Mutating a minibinder against a bacteriophage Gp15 protein

The target is a bacteriophage Gp15 protein from Anaerosporobacter, possibly just one domain of it. The site is mostly helical and mixes acidic side chains with hydrophobic ones and a few arginines.

Target sequence: MIGRLHKTLEVGGMELDIRTDYRDCLLILQVFDDAEMSIEEKYEAMLEIMYYDRELIKDEDAQEAVEKAIWFLNCGDRLEDSKKSLIRLYDWEQDEQIIFSAVNKVAGKEVRECDYVHFWTFISYFYEIGEGLFSTVMNIRSKKNKKKKLEKHEQEFFNENRSICELQKKYTVEQQGEIDFINSLYT

Starting binder, 66 residues: MREEVFKKVIEFLEERGIKLSEEEKEALYEAIKKSKLKNPRIAIRIYMHAYRLRRYNPESLGRLFR

A model of the two together, with the target as the first chain:
Amino acid sequence: MIGRLHKTLEVGGMELDIRTDYRDCLLILQVFDDAEMSIEEKYEAMLEIMYYDRELIKDEDAQEAVEKAIWFLNCGDRLEDSKKSLIRLYDWEQDEQIIFSAVNKVAGKEVRECDYVHFWTFISYFYEIGEGLFSTVMNIRSKKNKKKKLEKHEQEFFNENRSICELQKKYTVEQQGEIDFINSLYT
Amino acid sequence: MREEVFKKVIEFLEERGIKLSEEEKEALYEAIKKSKLKNPRIAIRIYMHAYRLRRYNPESLGRLFR
């Protein structure tokens, strides 16, 4: 239906209610960044968070439930580049201030004070972020991850704002190796 | 059962320097009691991430599994 946002997913022939507030969906994304969890543990956590009635999902339907949840978290596959990336260039905890400053400008309100914002609405605000602090930091991080040379103005900005530009989340050596390997597959 | 998960979650948070008030602990206990998660390792990781995203907001922790 044009103009309606998804609030259920069909799994095993049943329409199951899902948690669609952006904060619950961000929690799933943070779980998927957790290097101390196996992929099977991440999928189980995703099912528990995504579906209000997780217990209605039979074991034989679990694969479908995971695929449907991933489809929803990729905004219905309309963001194909993001679908292939397992590692984001931003961290929701570290970058909270610059993300919500930019998102709030697009939304015209403080989205963190809303009782509910559908995940696809939140992501639409996020992708409408124009030029500014967030996009500058993302460009710098992207180029540094790809070992590309920064433009002069980007280098000057980095030199003056290093703490903002560098992701400060530290991983164990083993965790970092896994992250680096995954990133090398999705350049 | 749920008390074991609660104790492990508290231990995990305190290990990372996160100390909950008694009100926060009660809200977390109620959320765990309502949760259908049986694997304490998964529950610990979920609540840790939920806590960090919500910055010690016990009400927000309690909403996750209602």

Nothing here has been assayed: all structures and effects on binding are computed predictions. Every mutation is in the binder, and each mutant is built on, and compared with, the best design so far.

1. Q: In which direction do isoleucine in place of Leu37 and proline in place of Arg63 push predicted binding? A: Neither way, so they are not kept. Ile37, in a loop, rests on the target's Glu48 as leucine does. Pro63, in helix 4, removes a positive charge near the target's Arg23 and touches its Asp21. However, the pose shifts and the binder's Leu64 loses its backbone hydrogen bond to target Arg19, so gains and losses may cancel.

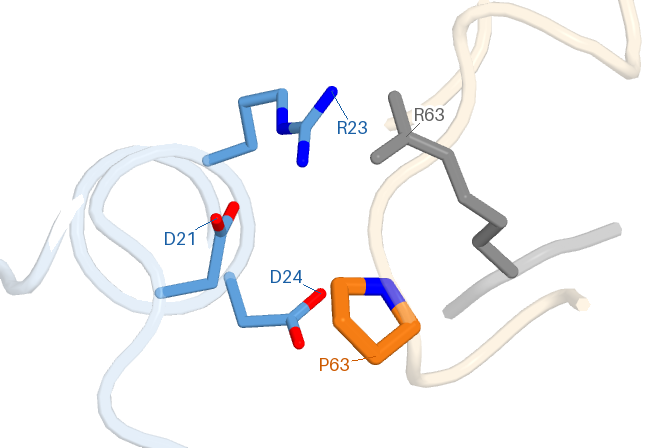
Proline in place of Arg63 near target Asp21, Arg23 and Asp24, with the old binder laid onto the new pose, the old side chain gray, the new orange and target residues blue. Only one of the repeated predictions is pictured each time, with dashes for its possible hydrogen bonds; only those that persist from model to model count as bonds in the text.

2. Q: What is the expected outcome of valine in place of Arg45 with asparagine in place of Arg52? A: Binding is likely impaired, and both are dropped. In helix 3, Arg45 forms salt bridges with the target's Asp34 and Glu36, while Arg52 lies against its Glu93. Losing positive charges beside acids is a plausible cost, but the mutant's pose is too uncertain to interpret, and neither mutation can be singled out.

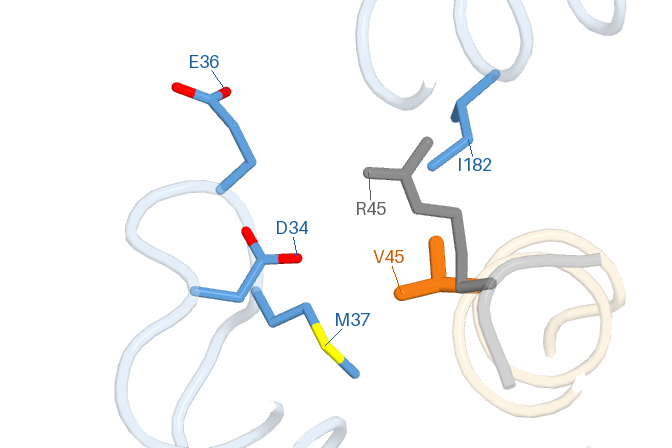
Valine in place of Arg45, with target Asp34, Glu36, Met37 and Ile182.

3. Q: Do leucine in place of Arg55 and glutamine in place of Ser60 disrupt association with the target? A: No, they are predicted to promote it, and both are carried forward. Arg55, in a loop, only grazes the target's Glu93. Leu55 nestles against the target's Arg23, Phe100 and Arg112, and its backbone hydrogen-bonds to Arg23. The binder's Tyr56 gains hydrogen bonds to the target backbone at Arg23 and Asp24. Gln60, in helix 4, brushes Arg23, whereas serine has no lasting contact. Leucine probably suits the aromatic ring and arginine stems around it, though this mutant cannot divide the credit.

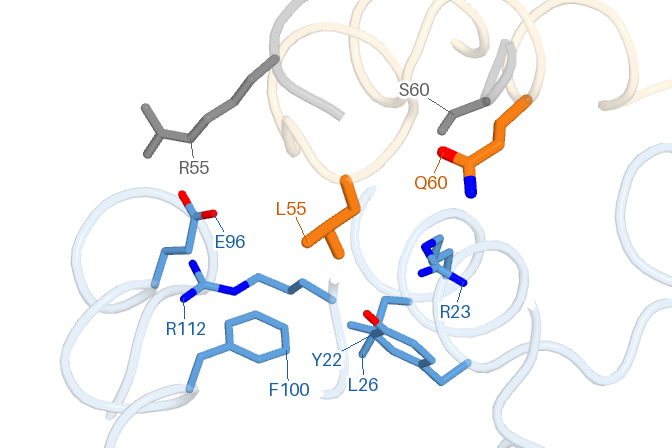
Leucine in place of Arg55 and glutamine in place of Ser60, with the old binder laid onto the new pose, near target Tyr22, Arg23, Leu26, Glu96, Phe100 and Arg112.

4. Q: Would the binder bind better or worse with arginine in place of both Lys36 and Leu55? A: Worse, the model suggests, so neither is kept. Arg55 forms salt bridges with the target's Asp21 and Asp24, but gives up the packing on Phe100 and Arg112 and brings like charge close to Arg23. At loop position 36, where lysine currently has no stable partner, arginine touches the target's Glu55 but also its positively charged Arg54. Repulsion at either place could contribute.

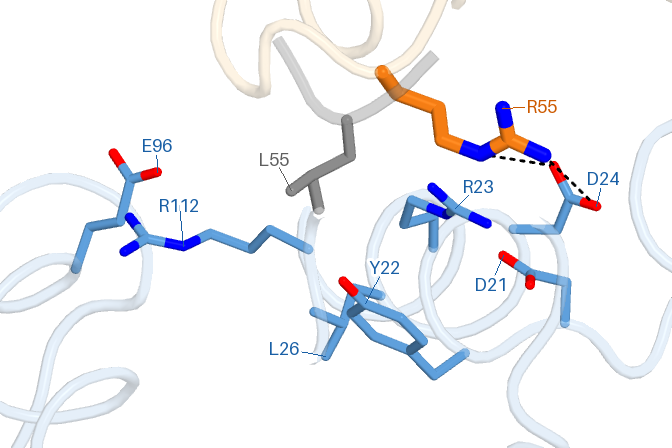
Arginine in place of Leu55, with target Asp21, Tyr22, Arg23, Asp24, Leu26, Glu96 and Arg112.

5. Q: True or false: tyrosine in place of Phe12 with methionine in place of Leu53 would outperform the best design so far? A: True, as modelled, and both are carried forward. Tyr12, in helix 1, reaches the target's Phe181, which phenylalanine does not steadily touch. Met53, in helix 3, covers the same target residues as leucine: Leu26, Leu27 and Gln30. Its flexible chain may fit this largely hydrophobic patch more closely, but either mutation could be responsible.

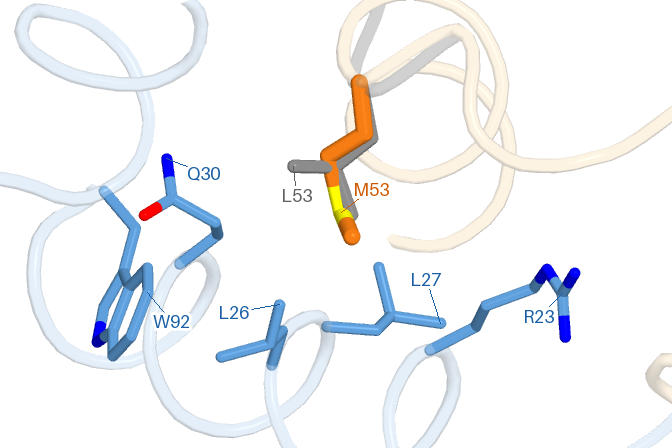
Methionine in place of Leu53, with target Arg23, Leu26, Leu27, Gln30 and Trp92.

6. Q: Which way does leucine in place of Tyr51 move predicted binding? A: Sharply upward, and it is kept. Neither side chain at this helix 3 position stays in contact with the target, so direct contacts do not explain the gain. Elsewhere, the binder's Lys36 and Arg52 gain salt bridges with the target's Asp53 and Glu93, respectively, and the binder's Phe65 settles on target Arg19, while some other contacts lapse. Leucine may help the binder's own helices pack in a shape that suits the site.

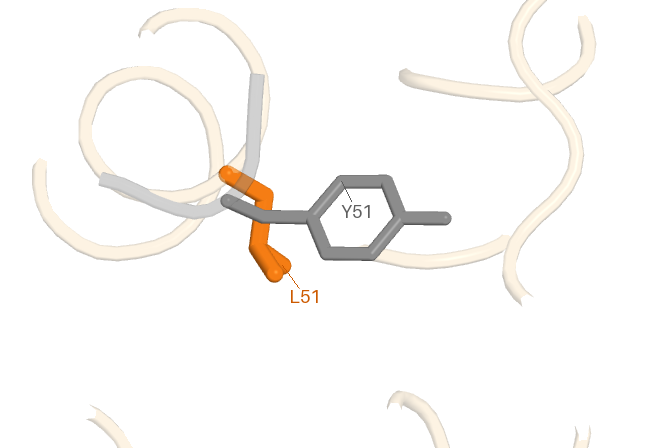
Leucine in place of Tyr51, with no target residue near enough to draw.

7. Q: What binding outcome is expected from arginine in place of Ala50? A: Binding is likely much impaired, so alanine stays. Both residues lie against the target's Leu27 from helix 3, but a long, charged side chain is probably a poor match for a hydrophobic spot that a methyl group can cover. The salt bridge from binder Lys36 to target Asp53 also disappears, and new contacts with the target's Glu178 and Phe181 apparently do not compensate.

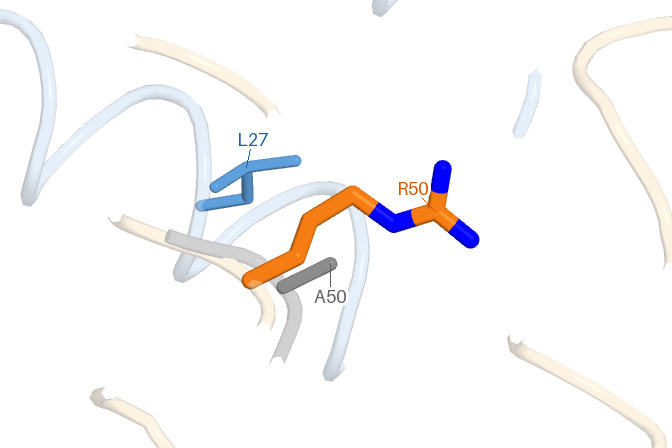
Arginine in place of Ala50, with target Leu27.

8. Q: Do leucine in place of Ile42 and aspartate in place of Leu55 disturb the association? A: Yes, severely in the prediction, and both are discarded. Ile42, in helix 3, lies across the target's Glu41, Glu44 and Ala45, while leucine reaches only Glu41. Asp55 holds on to the target's Arg23, but loses Trp92, Phe100 and Arg112 and puts negative charge near Glu96. Both mutations reduce packing, so the blame cannot be assigned to one.

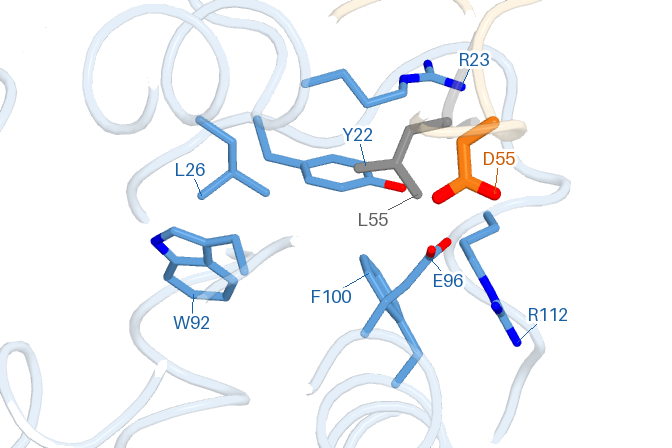
Aspartate in place of Leu55, with target Tyr22, Arg23, Leu26, Trp92, Glu96, Phe100 and Arg112.

9. Q: Is binding better or worse with valine in place of Leu37 and lysine in place of Arg45? A: Far worse, by the model's estimate, and the pair is dropped. Val37 still touches the target's Glu48. Lys45 keeps the salt bridge to target Asp34 and the contact with Met37, exchanging Glu36 for Ile182. These local changes look modest, but the binder's Lys36 and Phe65 also let go of the target's Asp53 and Arg19, which may matter more.

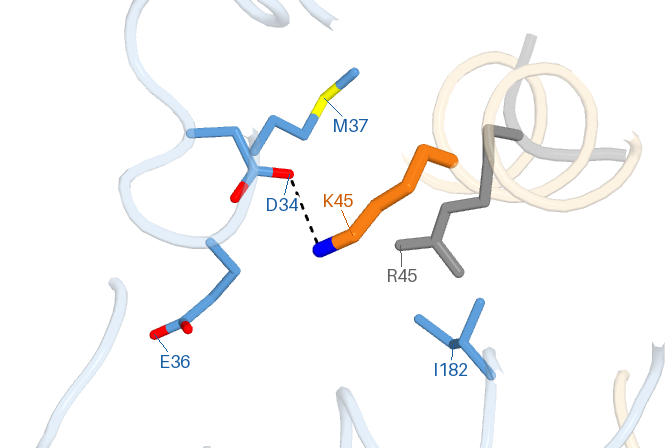
Lysine in place of Arg45, with target Asp34, Glu36, Met37 and Ile182.

10. Q: True or false: lysine in place of Arg45, on its own, would beat the best design so far? A: False, the two are predicted to tie, and arginine stays. Lysine forms salt bridges with the target's Asp34 and Glu36 and still lies on its Met37. Either long, positive side chain seems to serve this acidic loop.

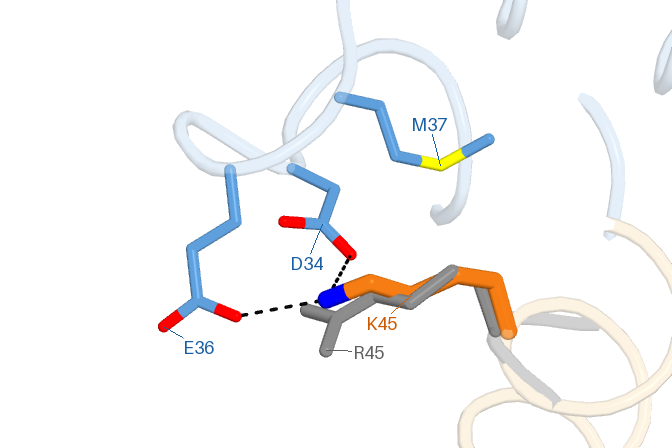
Lysine in place of Arg45, with target Asp34, Glu36 and Met37.

11. Q: In which direction does valine in place of Leu37, alone, push computed binding? A: Downward, so leucine stays. Both touch the target's Glu48, and the contacts offer no clear explanation. The shorter valine may cover that side chain less well or support the binder's loop differently.

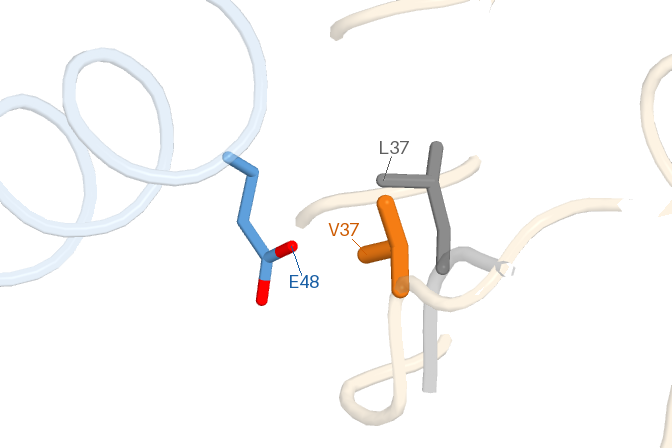
Valine in place of Leu37, with target Glu48.

12. Q: What outcome is expected from valine in place of both Ile32 and Leu37? A: Binding is likely greatly impaired, and neither is kept. Position 32, in helix 2, has no regular target contact with either side chain, and Val37 remains on the target's Glu48. The loss is larger than with Val37 alone, so trimming Ile32 may loosen the binder's own packing.

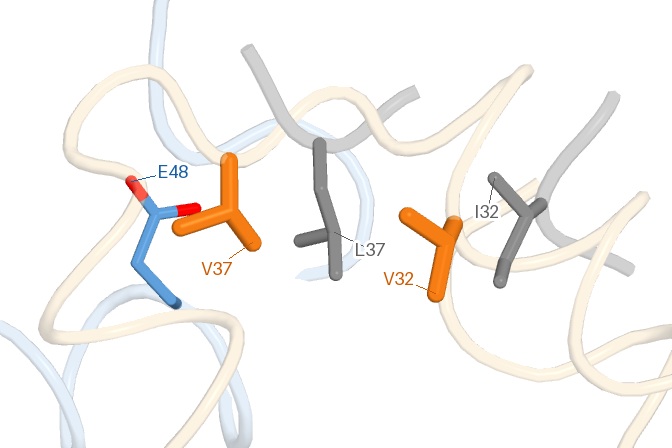
Valine in place of Ile32 and Leu37, with target Glu48.

13. Q: Do isoleucine in place of Leu20 and lysine in place of Arg45 disrupt association? A: No, it is predicted to be essentially unaffected, and the design stays as it is. Loop position 20 does not engage the target before or after. Lys45 again pairs with the target's Asp34 and Glu36, supporting the idea that charge and reach are what count there.

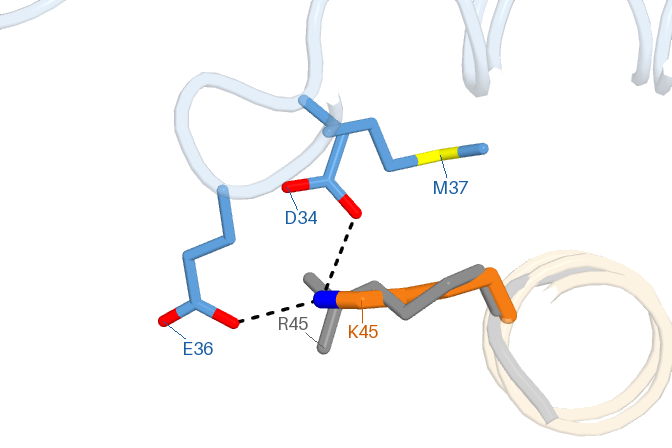
Lysine in place of Arg45, with target Asp34, Glu36 and Met37.

14. Q: Would the binder do better or worse with arginine in place of Lys7 and valine in place of Leu37? A: Neither; modelled binding is similar, and they are not adopted. Position 7, in helix 1, has no lasting target contact either way, and Val37 still meets the target's Glu48. The contacts do not explain why valine's earlier cost vanishes. Arg7 may compensate indirectly, or that cost may be less firm than it seemed.

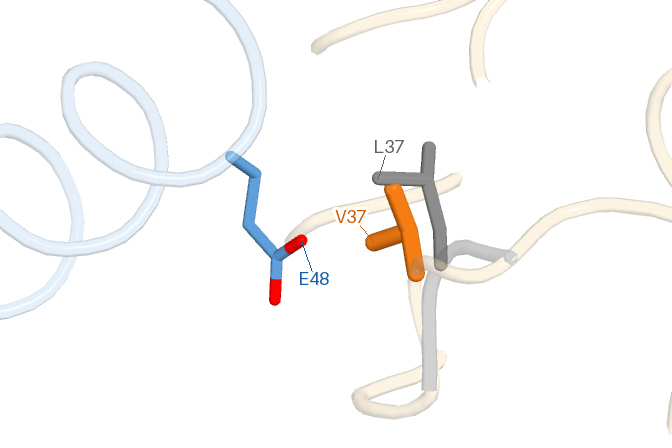
Valine in place of Leu37, with target Glu48.

15. Q: True or false: glutamate in place of Arg52 would outperform the best design so far? A: False, it is predicted to fall far short, so arginine stays. Reversing the charge removes the salt bridge with the target's Glu93 and sets an acid near its Glu178, probably trading attraction for repulsion. The binder's Leu55 and Phe65 also lose contact with the target's Arg112 and Arg19, respectively.

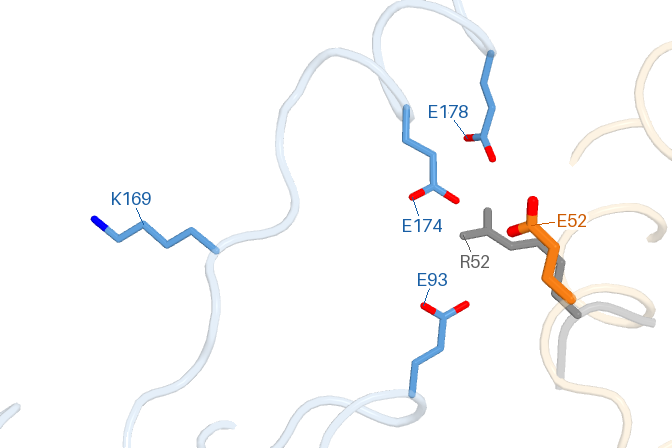
Glutamate in place of Arg52, with target Glu93, Lys169, Glu174 and Glu178.

16. Q: Where does asparagine in place of Lys34 take predicted binding? A: Nowhere in particular, and lysine stays. Neither residue at this helix 2 position holds a contact with the target, which probably explains why the charge is dispensable.

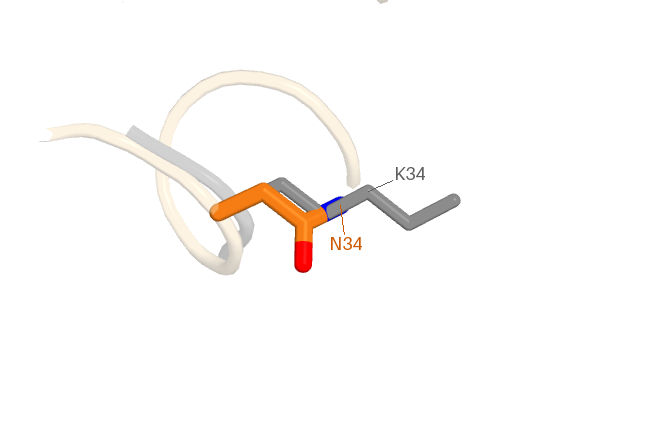
Asparagine in place of Lys34, with no target residue within drawing range.

The best design overall is mutant 6, which carries Tyr12, Leu51, Met53, Leu55 and Gln60. Its predicted binding is far better than the starting binder's, and its interface is modelled with confidence.

Final sequence: MREEVFKKVIEYLEERGIKLSEEEKEALYEAIKKSKLKNPRIAIRIYMHALRMRLYNPEQLGRLFR

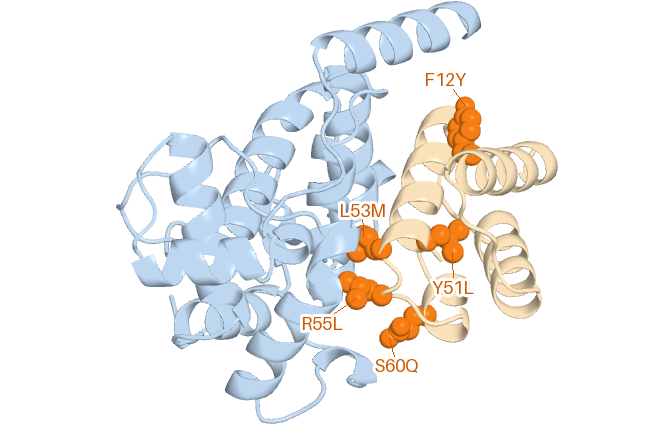
The whole final complex, with the target pale blue, the binder pale orange and side chains that differ from the start as orange spheres.

The predictions favor a binder whose helix 3 sets positive and hydrophobic side chains against matching patches. Position 45 suits arginine or lysine beside the target's Asp34 and Glu36, and position 52 suits arginine opposite its Glu93. Binder Ile42, Ala50 and Met53 supply packing, with the small Ala50 against the target's Leu27. Binder Arg41, Ile46 and His49 also engage the target, though they are never varied.

Outside that helix, the models favor leucine at 55 against the target's Arg23, Trp92, Phe100 and Arg112, with the binder's Tyr56 hydrogen-bonding alongside and its Lys36 paired with target Asp53. Leucine is the safer choice at 37, and it is strongly preferred to tyrosine at 51 despite making no steady target contact.

The predictions argue against arginine at 50 and glutamate at 52. Less firmly, because the evidence is combined or mixed, they also discourage either charge at 55, leucine at 42, and valine at 32 or 37.